Nanobody substitutions against the autoproteolytic subunit of DNA polymerase V

The surface covered by this binder is a shallow, mixed patch: exposed loops and strand edges that offer bare backbone, small greasy side chains and several charges, mostly positive. It belongs to the autoproteolytic subunit of the translesion, error-prone DNA polymerase V from Pseudomonadota, a protein that cuts itself as part of the bacterial response to DNA damage. The binder is a nanobody, a single antibody domain that reaches its target mainly through three loops, CDR1, CDR2 and CDR3. Everything said here about structures, contacts and binding was computed; none of it was measured.

Target sequence: MVQGTVRAGFPSPADDFSVKRHDLNELLITHPSATFFWRVRGTSMLAAGIADGDILVVNRALVPHHGDIVVAEVDNDFTVKYLHKRAGRVKLRAADPTFPDIVFEDAEAQRLVVVGVVTSTIKRFR

Starting nanobody: QVQLQESGGGLVQAGGSLRLSCAASGNTRSTRRMGWYRQAPGKEREFVAAIEWDGSADYADSVKGRFTISRDNAKNTVYLQMNSLKPEDTAVYYCASISYGYWGQGTQVTVSS

Modelled complex:
């Protein structure tokens, strides 16, 4: 991992950077045996910085809370959404308001299975 | 709705063993992935172990080789066998339904030197 910052203005030759070899697993993964990588399809979370083709770092050792971004299974389909879990009410919400909420009434709450909590994304430009 | 009841905590000497139980009420989807977590005084709650419905288990590095998570699906119960206990294992231990994001009330484990 590069130690230091990248300035928005004029880059300085070499002396602005200290390049050391780092292990991304140490940066991104707190629990390797419970961590999964998921490729995103779709745009419902774009406003949260999660674009089609991004890779999600998913931690299955975390217990999901209200407001987390989760990978969830609903009726044998997987989706990435905000988890809304308040006042006995459970729903999955996209970052894009044009997508409908997936609401789970009391009897239907069992249709939702949280696979894991999204802790970061990996965005590739090349 | 899931209800989780922990039991089996107590006081034990270093090097000893305890077995924790977590009885879950609710359907099988709500207990598909279950876990044990612990919180020592003044510290954040930390992951200890998790188990899938099929018995596949994950462990924190600090407990590997000493703790074993298991489950009895007919009884809807998850167990944590804790061997070779150390004073550093002293904490309140919580069962959780990771699948649904619910916590049990916790059971105290105290390991004396």
């Amino acid at each position: 991992m590069v130690q230091g910052t990248v300035r928005a203005g004029f880059p300085s030759p070499a002396d602005d950077f200290s390049v050391k070899r780092h292990d991304l697993n140490e940066l991104l993964i707190t629990h390797p045996s419970a961590t999964f990588f998921w490729r995103v399809r779709g745009t419902s979370m774009l406003a949260a910085g999660i674009a089609d083709g991004d890779i999600l770092v998913v931690n299955r050792a975390l217990v999901p809370h209200h407001g987390d971004i989760v990978v969830a299974e609903v009726d044998n389909d997987f989706t990435v959404k905000y988890l809304h879990k308040r006042a006995g009410r459970v729903k999955l919400r996209a970052a894009d308001p044009t997508f409908p909420d997936i609401v789970f009434e009391d009897a239907e709450a069992q249709r939702l299975v949280v696979v894991g909590v999204v802790t970061s994304t990996i965005k590739r430009f090349r | 709705q899931v209800q989780l009841q922990e039991s089996g905590g107590g006081l034990v000497q270093a090097g000893g063993s305890l077995r924790l139980s977590c009885a879950a009420s609710g359907n099988t989807r709500s207990t598909r992935r279950m876990g044990w977590y612990r919180q020592a005084p003044g510290k954040e709650r930390e992951f200890v172990a998790a188990i899938e419905w099929d018995g596949s288990a994950d462990y924190a590095d600090s407990v590997k080789g000493r703790f074993t998570i298991s489950r009895d699906n007919a009884k809807n119960t998850v167990y944590l066998q804790m061997n070779s206990l150390k004073p550093e294992d002293t904490a309140v231990y919580y069962c959780a339904s990771i699948s649904y994001g619910y916590w049990g009330q916790g059971t105290q484990v105290t390991v004396s030197s």

Residues are numbered sequentially along each chain, not by an antibody scheme. In the starting model, CDR1 placed Arg32 in a salt bridge with the target's Glu73, and Arg33 against the target's Arg60, where it hydrogen-bonded to backbone despite the like charge. Glu52 in CDR2 formed a salt bridge with the same Arg60. In CDR3, Ser99 and Tyr100 bonded along the target's strand edges at Val114 and Lys85. Framework residues Tyr37, Phe47 and Trp103 rested on the target's Ala61, Val63 and His31. This design was the first current lead.

The first mutant carried Ile98Met and Ser99Tyr, neighbors in CDR3. It came out behind in the prediction. Ile98 had only light contact around the target's Val63, while Ser99 paired backbone to backbone with the target's Val114. No reliable pose was returned for the mutant, so its new contacts are unknown. Tyrosine is much bulkier than serine, which may have been hard to fit so close to the strand, but the two substitutions cannot be separated.

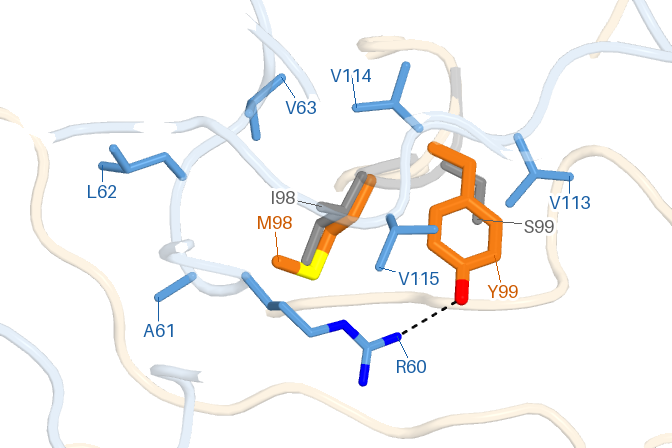
Ile98Met and Ser99Tyr near the target's Val63 and Val114, with the old side chains in gray, the new ones in orange and the target's residues in blue. Here and below, any dashes link polar atoms that lie close in one sampled model; the text follows the consensus of the predictions, so the two can differ.

The next mutant combined Arg33Val in CDR1 with Ser99Arg and Gly101Ala in CDR3. It was strongly disfavored by the calculation. The current lead had used Arg33 to hydrogen-bond to the backbone of the target's Arg60, and the backbone of Gly101 to bond to the target's Lys85. What replaced these contacts could not be read with confidence. Valine has no polar group with which to keep the Arg33 bond, a plausible part of the loss, though any of the three may have contributed.

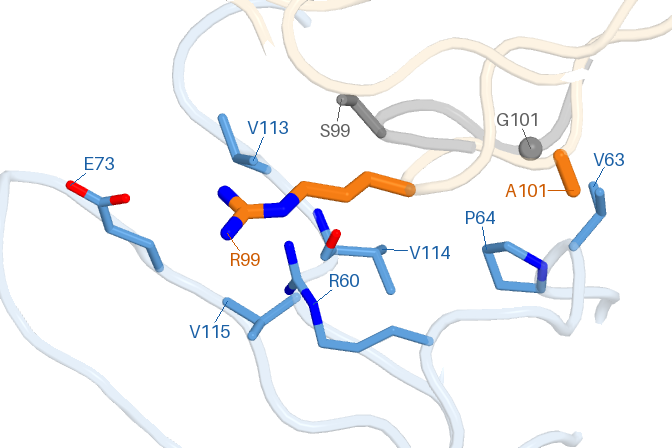
Ser99Arg and Gly101Ala, laid onto the earlier design's pose, near the target's Val63, Glu73 and Val114.

Glu52Arg, a single substitution in CDR2, was predicted to weaken binding by a large margin. Glu52 had formed a salt bridge with the target's Arg60. Arginine reverses the charge, so the likely reason is that an attraction became a repulsion. The mutant's own pose was too uncertain to confirm this, but with nothing else altered, the result belongs to position 52 alone.

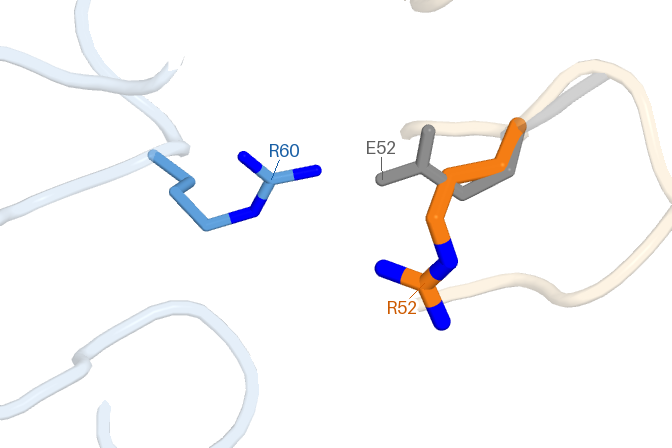
Glu52Arg, laid onto the earlier design's pose, beside the target's Arg60.

Another mutant paired Arg33Tyr in CDR1 with Tyr59Asp in CDR2. The calculation favored it plainly, and it became the current lead. Tyr33 still packed on the target's Arg60 and hydrogen-bonded to its backbone, now without a like charge beside it, which may explain part of the gain. Residue 59, previously in only slight contact with the target's Ser33, now bonded to it through its own backbone. Some contacts were given up: Arg32 no longer packed on the target's Val113, and the backbone of Gly101 let go of Lys85. The share owed to each substitution is unknown.

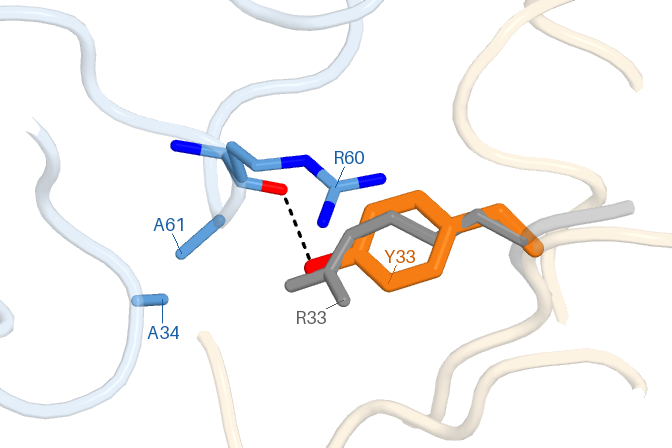
Arg33Tyr near the target's Ala34, Arg60 and Ala61.

On this new background came Ser30Lys in CDR1 with Ile98Met and Tyr100Asn in CDR3. The mutant fell far behind in the prediction. Ser30 had made no lasting contact, Ile98 packed on the target's Val63, and Tyr100 held two bonds, one from its backbone to Lys85 and one from its side chain to the backbone of Leu112. The modelled pose was too unsure to show what survived. Asparagine is smaller than tyrosine and lacks its aromatic ring, so lost contact at position 100 is a reasonable suspicion, no more.

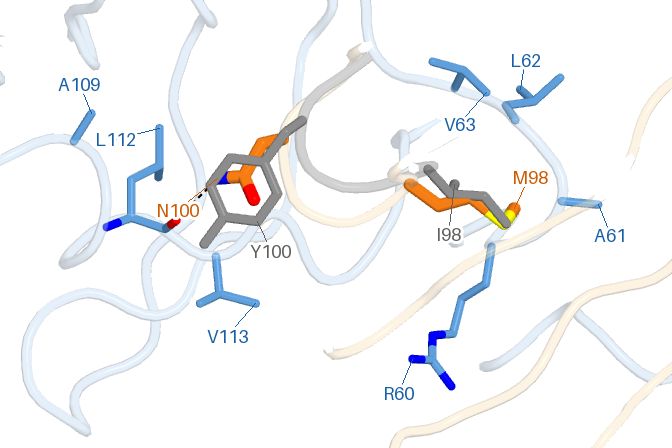
Ile98Met and Tyr100Asn near the target's Val63, Ala109 and Leu112.

Asn27Lys in CDR1, Asp59Lys in CDR2 and Gly101Met in CDR3 were then combined. This mutant was disfavored by the calculation. Lys27 touched nothing lasting, as Asn27 had before it, and residue 59 kept its backbone bond to the target's Ser33. Met101 gained packing on the target's Pro64 and Lys85 and a backbone bond to Lys85. Elsewhere, however, Tyr33 lost its bond to the backbone of Arg60 and Tyr100 its backbone bond to Lys85. The extra packing apparently did not repay those losses.

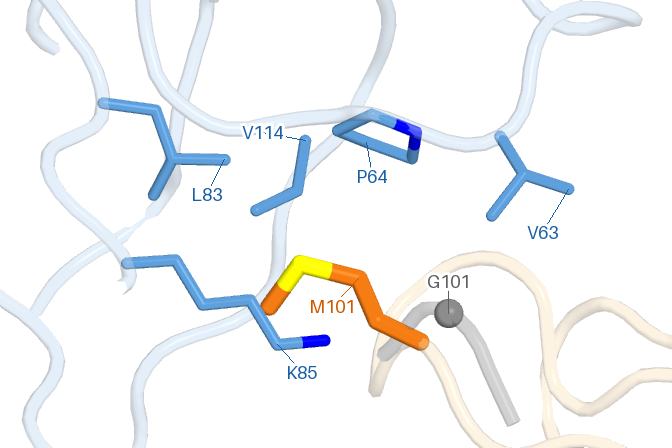
Gly101Met near the target's Val63, Pro64 and Lys85.

The mutant with Arg29Trp in CDR1 and Tyr100Leu in CDR3 came out level with the current lead in the prediction, which therefore stayed in place. Arg29 had sat near the target's Arg111, like charge facing like; Trp29 packed on Arg111 and Val113 instead. Leu100 kept the backbone bond to Lys85 and packed on Glu108 and Leu112, but could not keep the tyrosine's side-chain bond to the backbone of Leu112. Ser99 also lost its bond to the backbone of Val114. Gains and losses seem to have roughly cancelled.

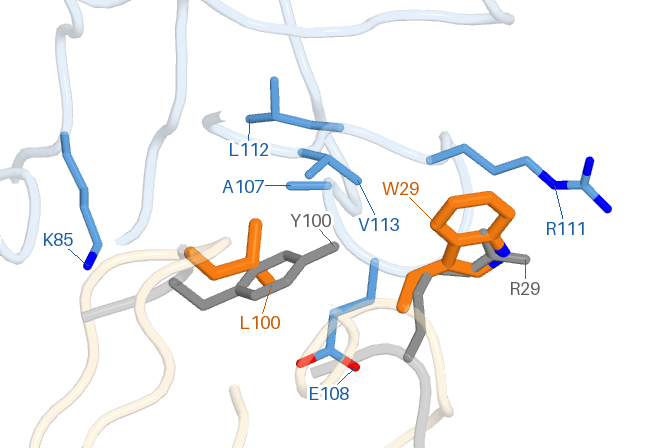
Arg29Trp and Tyr100Leu near the target's Lys85, Arg111 and Leu112.

Tyr33Arg in CDR1, Glu52Gly in CDR2 and Gly101Leu in CDR3 made up the following mutant, which was predicted to weaken binding severely. In the current lead, Tyr33 and Glu52 both engaged the target's Arg60, one by packing and a hydrogen bond, the other by a salt bridge. The substitutions restored a positive charge at 33 and removed the negative one at 52, a poor match for Arg60 on simple charge grounds. Without a dependable pose, the part played by Leu101 stays open.

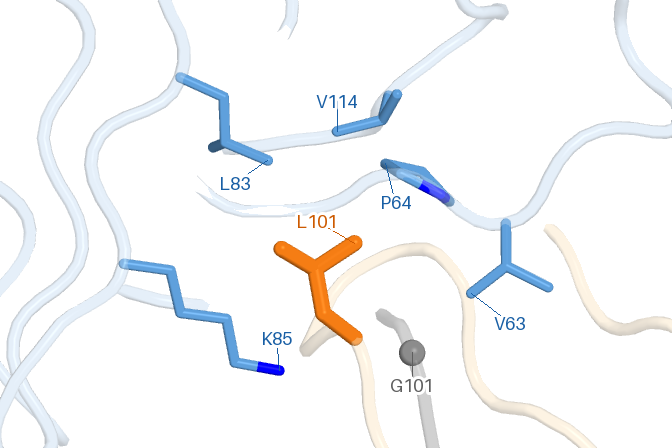
Gly101Leu near the target's Val63, Pro64 and Lys85.

Three substitutions, Arg29Leu in CDR1, Asp58Glu in CDR2 and Ile98Leu in CDR3, came next, and the prediction put the mutant far behind. Arg29 had faced the target's Arg111, Asp58 had packed on Ser33 and Ala34, and Ile98 on Val63. Two of the changes are conservative, and the third removes a like charge. The known contacts do not explain so large a drop, and no trustworthy pose was available to help.

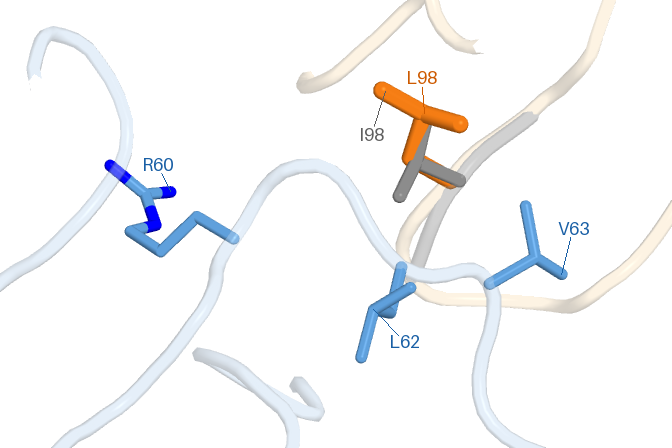
Ile98Leu, laid onto the earlier design's pose, near the target's Arg60, Leu62 and Val63.

A mutant with Glu52Tyr in CDR2 and Ile98Tyr and Tyr100Asn in CDR3 was heavily disfavored by the calculation. Glu52 was the salt-bridge partner of the target's Arg60, Ile98 packed on Val63, and Tyr100 bonded to Lys85 and Leu112. Tyrosine at 52 carries no negative charge, so the salt bridge could not persist; that alone may have been costly. The new arrangement was not resolved, and the three effects remain tangled.

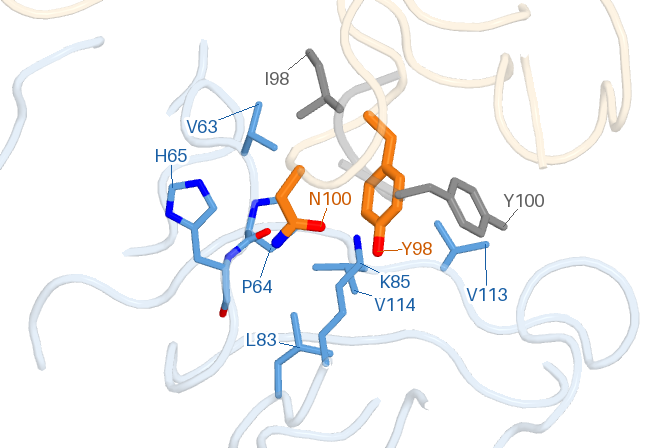
Ile98Tyr and Tyr100Asn, laid onto the earlier design's pose, near the target's Val63, Lys85 and Val113.

Ser99Leu and Tyr102Lys, both in CDR3, were predicted together to weaken binding, by a plain rather than a large amount. Here the pose was readable. Ser99 had hydrogen-bonded through its side chain to the backbone of the target's Val114; Leu99 packed on Val114 but had no polar group to hold that bond. Residue 102 made no steady contact before or after, so the trouble more probably lay at 99.

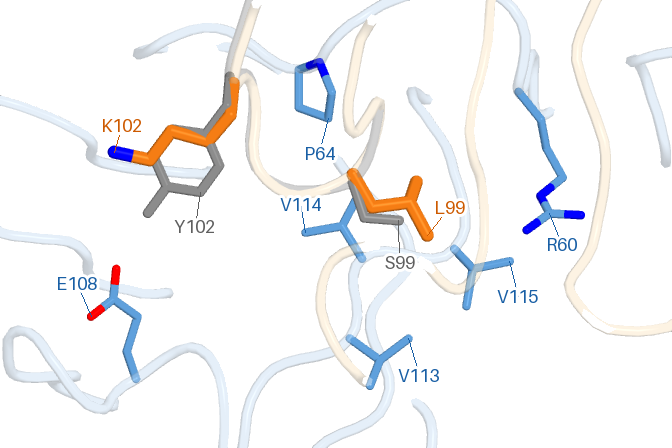
Ser99Leu and Tyr102Lys near the target's Pro64, Val113 and Val114.

Tyr33Thr in CDR1 was joined to Tyr100Trp in CDR3, and the mutant came out far behind in the prediction. Tyr33 had covered the target's Arg60 and bonded to its backbone, while Tyr100 bonded to Lys85 and Leu112. Threonine is polar but small, so it probably covered less of Arg60. Tryptophan keeps an aromatic ring yet is bulkier than tyrosine. No contacts could be assigned to either newcomer, and neither can be blamed alone.

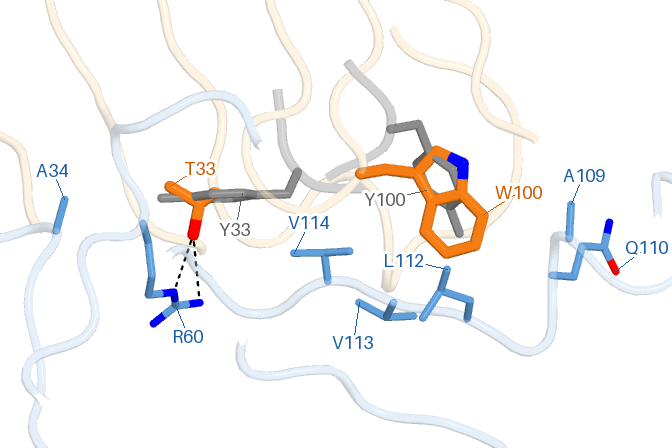
Tyr33Thr and Tyr100Trp near the target's Arg60, Ala109 and Leu112.

With Arg29Asp in CDR1 and Tyr100Arg in CDR3, the mutant was again strongly disfavored by the calculation. Asp29 would bring a charge opposite to that of the target's Arg111, which looks helpful on paper. Arg100, though, would put a positive charge where Tyr100 had bonded beside the target's Lys85, and that may have outweighed it. The pose was too doubtful to decide the matter.

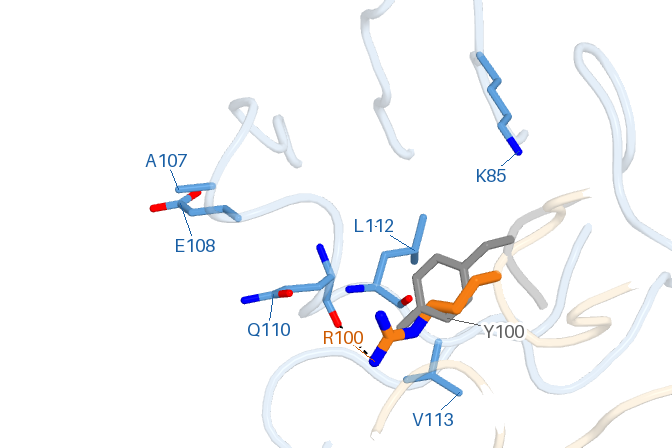
Tyr100Arg near the target's Lys85, Glu108 and Leu112.

Asp58Ile in CDR2, tested alone, was predicted to strengthen binding, and this mutant became the current lead. The listed contacts did not change: Asp58 had packed on the target's Ser33 and Ala34, and so did Ile58. The likely difference is in kind, since a greasy side chain suits Ala34 better than a charged one. As a lone substitution, it takes the whole of this plain gain.

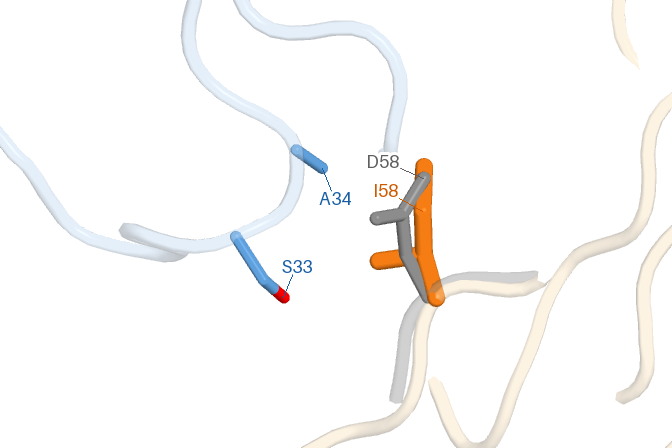
Asp58Ile against the target's Ser33 and Ala34.

Tyr33Asp in CDR1, Asp59Asn in CDR2 and Gly101Phe in CDR3 were then placed on the improved background. The result was a mutant far behind in the prediction. Tyr33 had packed on the target's Arg60, residue 59 bonded to Ser33 through its backbone, and Gly101 lay only loosely by Val63 and Lys85. Asp33 offers a charge opposite to Arg60 but gives up the broad aromatic ring, which may matter more there. The model gave no firm view of the new contacts.

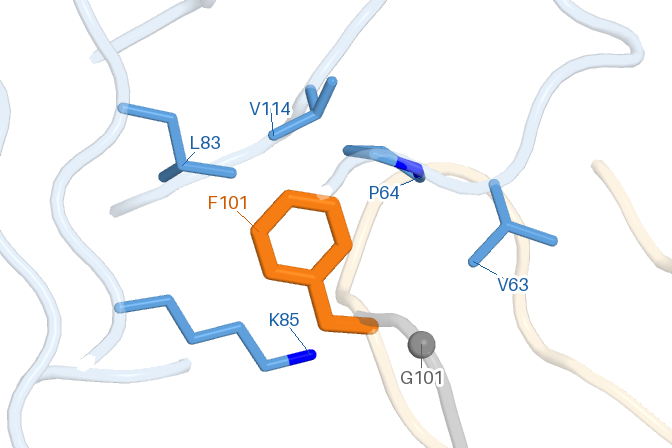
Gly101Phe near the target's Val63, Pro64 and Lys85.

The mutant bearing Arg29Gly in CDR1 with Tyr100Phe and Gly101Asn in CDR3 was favored by the calculation by a large margin and became the current lead. Arg29 had lain against the target's Arg111; Gly29 instead paired backbone to backbone with Gln110. Phe100 kept the backbone bond to Lys85 and packed on Ala109 and Leu112, giving up the side-chain bond to Leu112. Asn101 packed on Val63. Nearby, Asn27 gained a bond to the backbone of Asp106, and Arg32 one to the backbone of Gln110. A greasy ring fits Ala109 and Leu112 well, but the gain belongs to the trio.

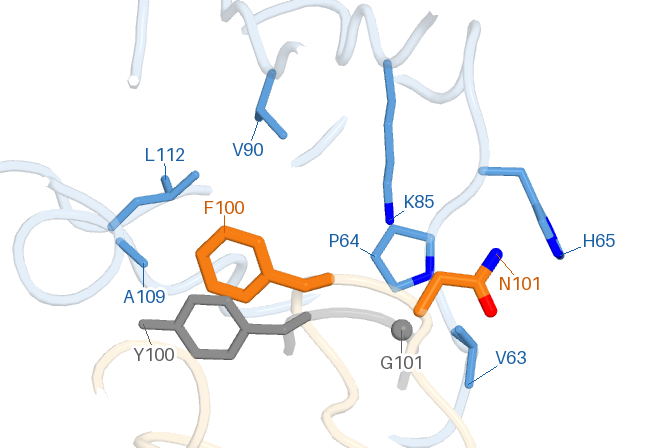
Tyr100Phe and Gly101Asn near the target's Val63, Lys85, Ala109 and Leu112.

Ser99Leu returned, this time alone, and was predicted to weaken binding greatly. Ser99 had packed on the target's Val113 and Val114 and bonded to the backbone of Val114; Leu99 kept only the packing on Val114. The bonds of Gly29 and Arg32 to Gln110 and the salt bridge of Arg32 to Glu73 vanished too. Leucine cannot make the serine's hydrogen bond, and its greater bulk may have disturbed the neighboring contacts.

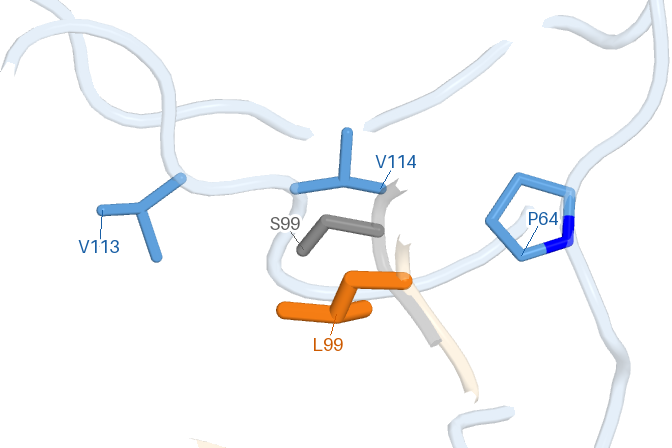
Ser99Leu near the target's Pro64, Val113 and Val114.

The best design overall was therefore the one with Arg29Gly, Arg33Tyr, Asp58Ile, Tyr59Asp, Tyr100Phe and Gly101Asn, predicted to bind far better than the starting nanobody.

Final nanobody: QVQLQESGGGLVQAGGSLRLSCAASGNTGSTRYMGWYRQAPGKEREFVAAIEWDGSAIDADSVKGRFTISRDNAKNTVYLQMNSLKPEDTAVYYCASISFNYWGQGTQVTVSS

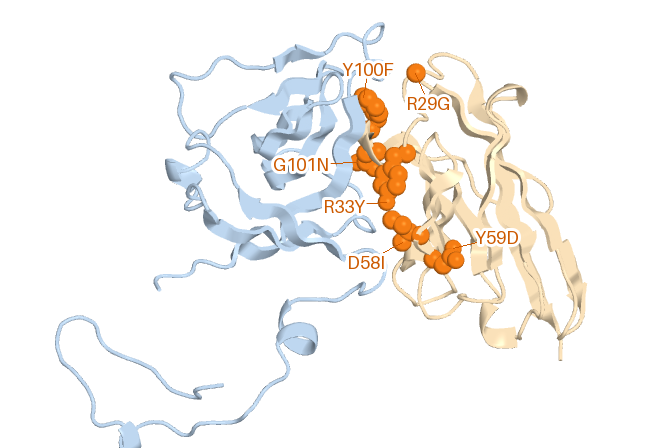
The whole final complex, with the target in pale blue, the binder in pale orange and the side chains that differ from the start as orange spheres.

Overall, the predictions favor a binder that answers each part of this target in its own terms. The target's Arg60 calls for a negative charge at position 52, where the lone change to arginine was costly, and for a tyrosine at 33, although every test at 33 came with other changes. Position 99 favors a small, polar serine that can bond to the backbone of Val114; leucine there lost ground both alone and in company. Position 58 favors a greasy side chain over Ser33 and Ala34. At position 100, phenylalanine appeared in the best design and leucine in a mutant that held level, while asparagine, arginine and tryptophan appeared only in losing combinations, so a greasy side chain of moderate size looks safest. Arg32 is worth keeping for its salt bridge to Glu73, and Ile98 for its packing on Val63, since no mutant that replaced it came out ahead. Glycine at 29 and asparagine at 101 are supported only as part of a group. What to avoid is added positive charge near Arg60 and, more tentatively, near Lys85, as well as bulk at 99 that costs the bond to the strand.